# A nanobody against a Smittium prolyl 4-hydroxylase domain protein

The target was a prolyl 4-hydroxylase alpha subunit domain-containing protein from Smittium.

Target sequence, possibly a single domain: MEEYDGEWPVLNFYGDKSADAVSKSPVLCELAPNQIYTIDNFLTDKQCKDFIKIIETEINRDPEKAQIVPSKKPGYAFRNNYRISYNSTGLASELWHQTGLKKIVSENIKIVGKDPIGLHENIRLYKYSPGQKFGKHYDDHLFNYQGKRTEYTLLIYLNDLEDYISETGTEEATSYPSNPASNKQEKAKNKDLIKKNRSKPSASTPVSSKKSGCGGETVFYSSKPFYQLSVKPKGGMLLLHKHGADCLIHEGRKVAQGIKYVLRSDVLYE

Starting nanobody, numbered sequentially along the chain: QVQLQESGGGLVQAGGSLRLSCAASGSTVEKYLTGWYRQAPGKQREFVAISYSVATIYAGSVKGRFTISRDNAKNTVYLQMNSLEPEDTAVYYCNVRIGSTHYWGQGTQVTVSA

All structures and binding effects described here were predicted by computation, and none was measured in a laboratory.

Variant 1. The nanobody received two mutations in CDR2, S to W at position 53 and I to R at position 57. S53 had hydrogen-bonded to target D40 and K234, while I57 had rested against target L31, Y227 and L229. The variant was predicted to bind far more weakly, and the starting design remained the running best. No reliable binding pose emerged. A bulky ring in a small polar site and a charge on a hydrophobic patch were both plausible causes, and their effects could not be separated.

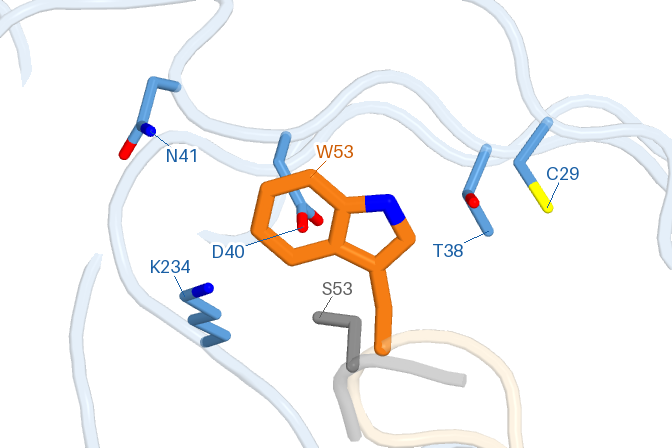
S to W at position 53, overlaid on the earlier design's pose near target D40 and K234, with the old side chain gray, the new one orange and target residues blue. Dashes in these pictures mark polar contacts in a single prediction; only those that persist from model to model count as bonds in the text.

Variant 2. The mutation was V to S at position 54 of CDR2. The valine had made a backbone-to-backbone hydrogen bond with target K232 and packed against K232, K234 and M237. Predicted affinity was higher, and this variant became the running best. Serine kept the backbone bond and the packing on K232, gave up the other contacts, and added a hydrogen bond from its hydroxyl to the K232 backbone. At this target loop, a well-placed polar bond was apparently worth more than the nonpolar contact it replaced.

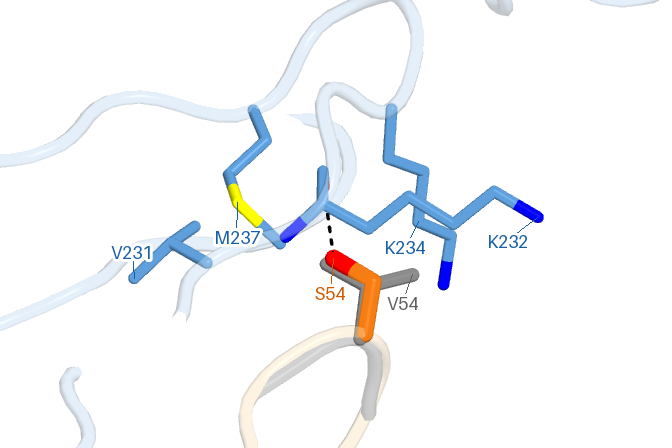
V to S at position 54, with target K232, K234 and M237.

Variant 3. T was changed to L at position 56 of CDR2, where the threonine had paired through its backbone with target S230. The mutation was predicted to be neutral and was not kept. Leucine preserved the pairing and reached target V207, while binder K63 came close to the like-charged target R253. The new packing and the repulsion may have offset each other, or the side chain may have mattered little at a position held by its backbone.

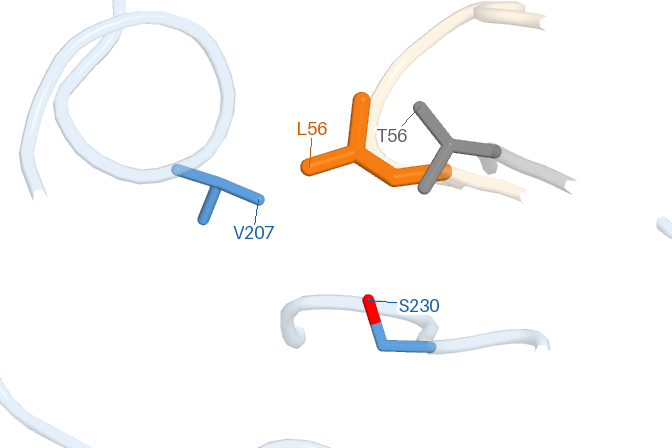
T to L at position 56, with target V207 and S230.

Variant 4. Two CDR2 mutations were combined, Y to M at position 52 and A to S at position 55. In the running best, Y52 lay against target C29 and L31, and A55 against target L31 and V231. Together they were predicted to be strongly deleterious, and both were discarded. The variant could not be placed on the target with confidence, so no new contacts could be assigned. Losing a rigid ring and putting a hydroxyl beside nonpolar residues might each have disturbed the fit.

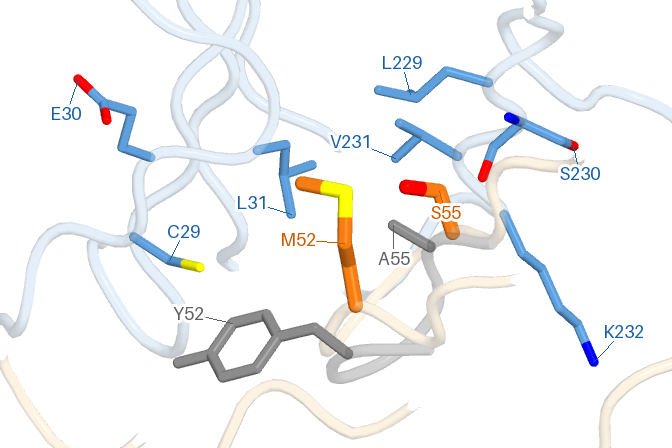
Y to M at position 52 and A to S at position 55, overlaid on the earlier design's pose near target C29, L31 and V231.

Variant 5. This variant carried Y to H at position 52 and A to R at position 59, both in CDR2. Y52 had packed against target C29 and L31, whereas A59 had only grazed target F226 and Y227. It was predicted to bind more tightly, and both mutations passed into the running best. H52 retained the contact with C29 but not with L31, and R59 merely brushed F226. These contacts did not explain the gain, and neither mutation could be credited alone.

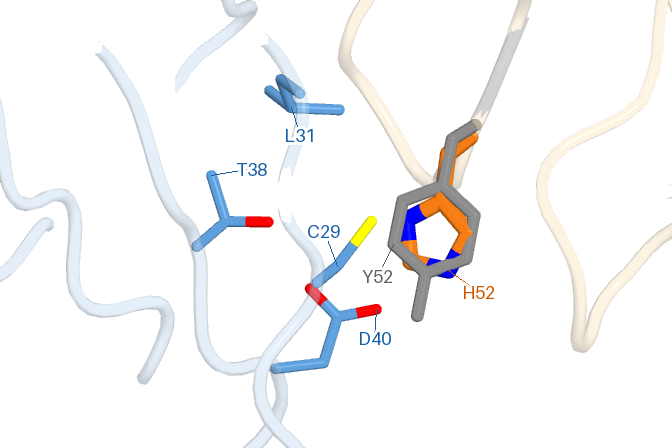
Y to H at position 52, with target C29, L31, T38 and D40.

Variant 6. The mutations were S to K at position 53 and S to W at position 54. S53 had hydrogen-bonded to target D40 and K234, and S54 had held target K232 through both backbone and hydroxyl. Predicted affinity was much lower, so the serines stayed. K53 formed a salt bridge with D40, and W54 hydrogen-bonded to D40, kept the backbone pairing and packed against K232, K234 and M237. However, the serine hydroxyl bonds were gone, binder A55 lost target V231, and binder I57 lost target L31. The larger side chains probably shifted CDR2, at a cost that their new contacts did not repay.

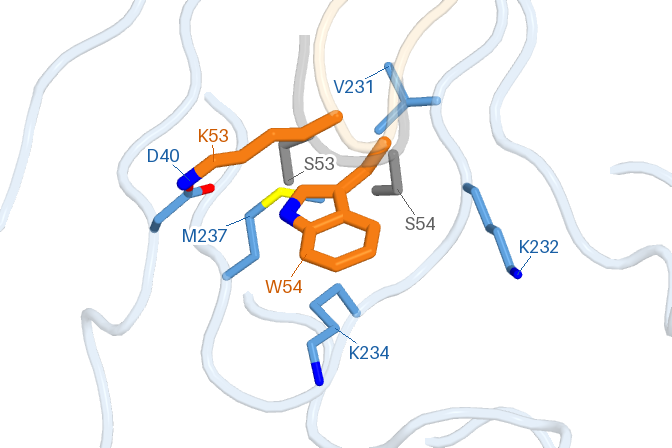
S to K at position 53 and S to W at position 54, with target D40, K232, K234 and M237.

Variant 7. S was replaced by Y at position 54, where the serine had packed against target K232 and hydrogen-bonded to its backbone. This variant was predicted to bind worse and was set aside. Tyrosine kept the backbone pairing and touched target M237, but lacked the serine's side-chain bond. Binder H52 lost target C29, and binder S53 lost its bonds to target D40 and K234, although binder R97 gained one to the backbone of target E30. The ring seemed too large to fit without displacing its neighbors.

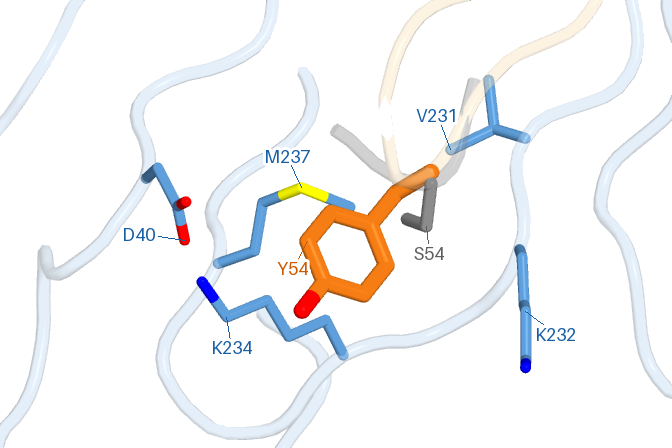
S to Y at position 54, with target D40, K232, K234 and M237.

Variant 8. The end of CDR2 received Y to L at position 58 and R to N at position 59. Y58 had paired through its backbone with target Q228, and R59 had made only glancing contact with target F226. The combination was predicted to be beneficial and became the running best. L58 and N59 made the same contacts as their predecessors, while binder A55 lost its packing on target V231. Nothing in these contacts accounted for the improvement, which could have come from either mutation or both.

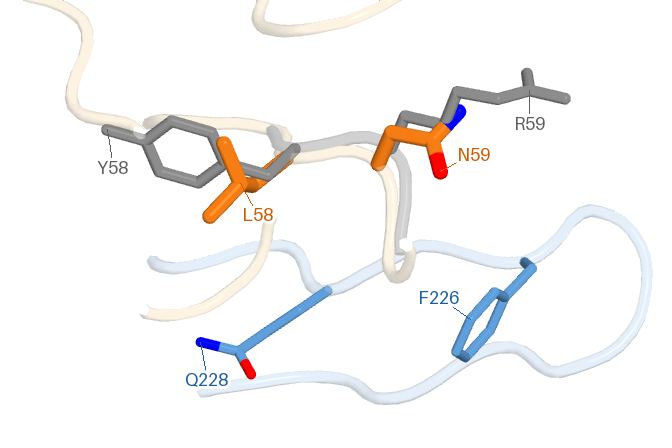
Y to L at position 58 and R to N at position 59, with target F226 and Q228.

Variant 9. S to G at position 54 was paired with L to F at position 58. S54 had engaged target K232 through backbone, hydroxyl and packing, and L58 had made a backbone bond with target Q228. The variant was predicted to bind much worse, leaving the running best unchanged. Both backbone bonds survived, but glycine offered K232 neither a hydroxyl nor side-chain packing. That loss, along with glycine's flexibility, was a likely cause, though F58 may have contributed.

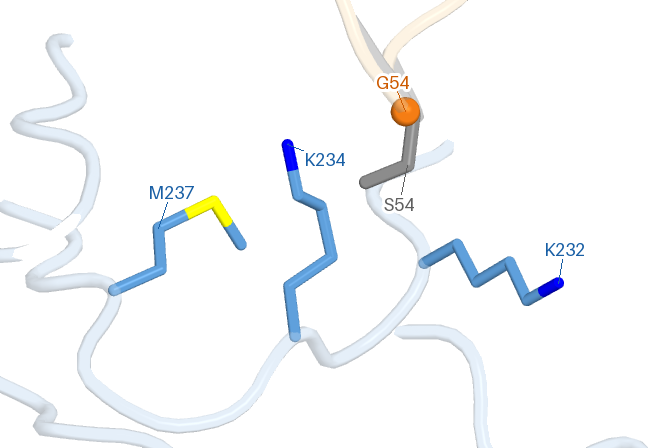
S to G at position 54, with target K232, K234 and M237.

Variant 10. The mutations were S to V at position 54 and A to S at position 55. The S54 hydroxyl had bonded to the backbone of target K232, and A55 had touched target L31. Binding was predicted to be weaker, and neither mutation was retained. V54 kept the backbone pairing and packed against K232, K234 and M237, and S55 still touched L31. In light of variant 2, the missing hydroxyl at position 54 could have sufficed to explain the decline, leaving the effect of S55 uncertain.

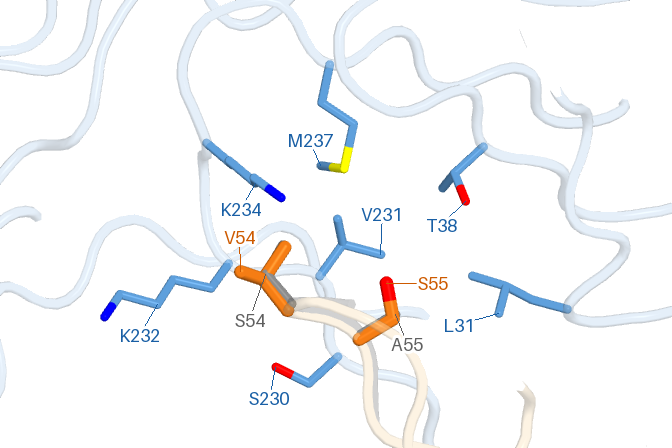
S to V at position 54 and A to S at position 55, with target L31, K232, K234 and M237.

Variant 11. Here S became A at position 54 and A became M at position 55. The original residues had contacted target K232 and L31, respectively. Predicted affinity was far lower, and the pair was dropped. No dependable pose was obtained. Alanine could not supply the hydroxyl bond to K232, and methionine may have been too long for the space beside L31, but neither explanation was tested alone here.

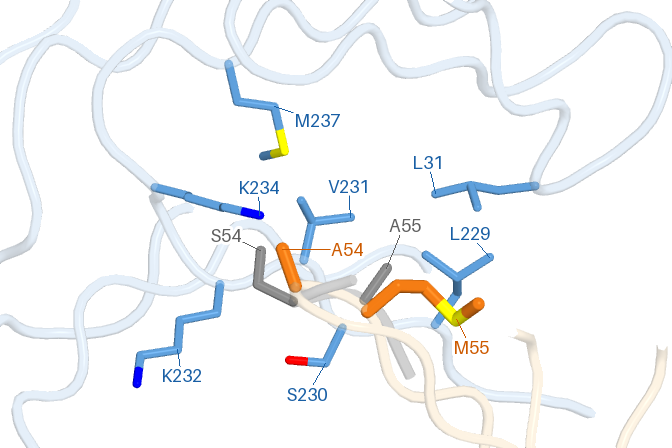
S to A at position 54 and A to M at position 55, overlaid on the earlier design's pose near target L31, V231 and K232.

Variant 12. The single mutation was S to T at position 53, whose serine had hydrogen-bonded to target D40 and K234. It was predicted to be deleterious, and serine was retained. Threonine packed against both target residues and still bonded to D40, but no longer to K234. Its extra methyl group probably kept the hydroxyl from the orientation needed to reach both charged partners.

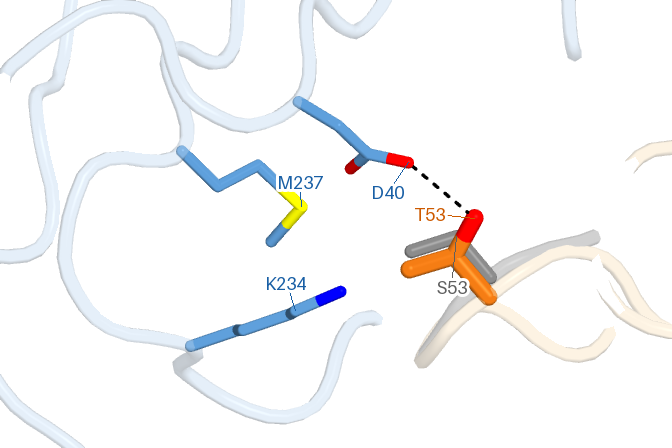
S to T at position 53, with target D40, K234 and M237.

Variant 13. Two starting residues were restored, by S to V at position 54 and L to Y at position 58. S54 had bonded to target K232 through backbone and hydroxyl, and L58 to target Q228 through its backbone. The variant was predicted to bind far more weakly and was not adopted. The backbone bonds persisted, and V54 packed against K232, K234 and M237. Along with the position 54 hydroxyl bond, however, the bond from binder S53 to target K234 and the contact of binder I57 with target L31 disappeared. The large decline was consistent with a preference for leucine at position 58, but the accompanying valine prevented a firm conclusion.

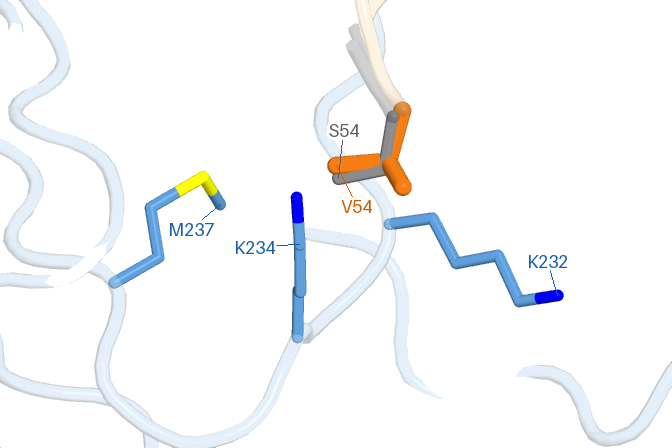
S to V at position 54, with target K232, K234 and M237.

Variant 14. L was changed to G at position 33 in CDR1, where the leucine had lain against target C29. The mutation was predicted to be strongly deleterious, and the running best stood. Glycine made no persistent contact with the target. Binder H52 gained contact with target L31 and binder A55 with target V231, while binder I57 lost L31. This rearrangement suggested that L33 both covered C29 and helped hold CDR2 in position.

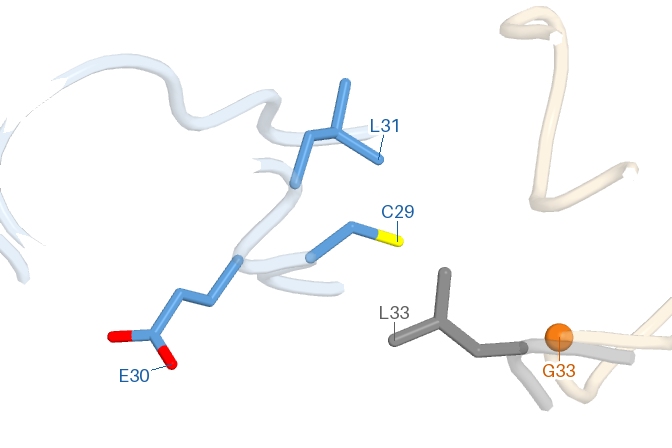
L to G at position 33, with target C29, E30 and L31.

The best design overall was variant 8, which carried H52, S54, L58 and N59. It was predicted to bind far more tightly than the starting nanobody, and its interface was modelled with confidence.

Final sequence: QVQLQESGGGLVQAGGSLRLSCAASGSTVEKYLTGWYRQAPGKQREFVAISHSSATILNGSVKGRFTISRDNAKNTVYLQMNSLEPEDTAVYYCNVRIGSTHYWGQGTQVTVSA

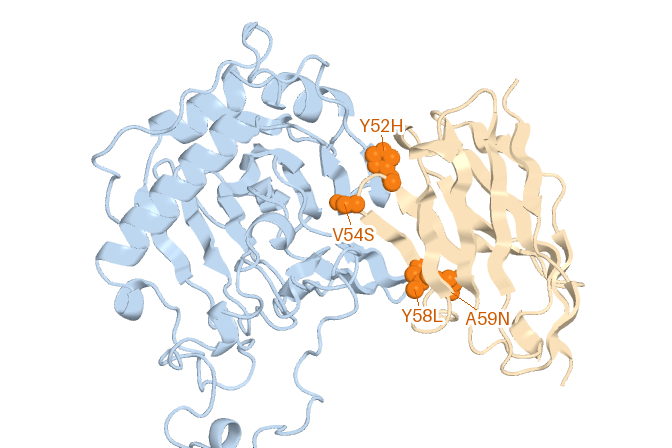
The final complex, with the target pale blue, the binder pale orange and the side chains that differ from the start shown as orange spheres.

The predictions favored a binder that ran CDR2 along a target strand and its flanking loops, with backbone bonds from binder positions 54, 56, 58 and 60 to target K232, S230, Q228 and F226. The clearest side-chain preferences were for serine at position 53, bridging target D40 and K234, and serine at position 54, bonding to the K232 backbone. Beside this polar site, the favored design covered a largely hydrophobic surface: binder L33 and H52 lay on target C29, the small A55 on L31, and I57 on L31, Y227 and L229. From the framework, binder F47 and K63 added packing on target Y227 and Q228. Position 56 accepted threonine or leucine, while H52, L58 and N59 were supported only as members of paired changes.

The predictions argued against enlarging either serine, even by a methyl group at position 53, against losing the hydroxyl at position 54, and against removing the side chain at position 33. Less certainly, since these changes never came alone, they disfavored a long residue at position 55, a charge at 57 and an aromatic ring at 58. Extra packing, and even a new salt bridge, brought no predicted advantage when it came at the expense of the serine hydrogen bonds.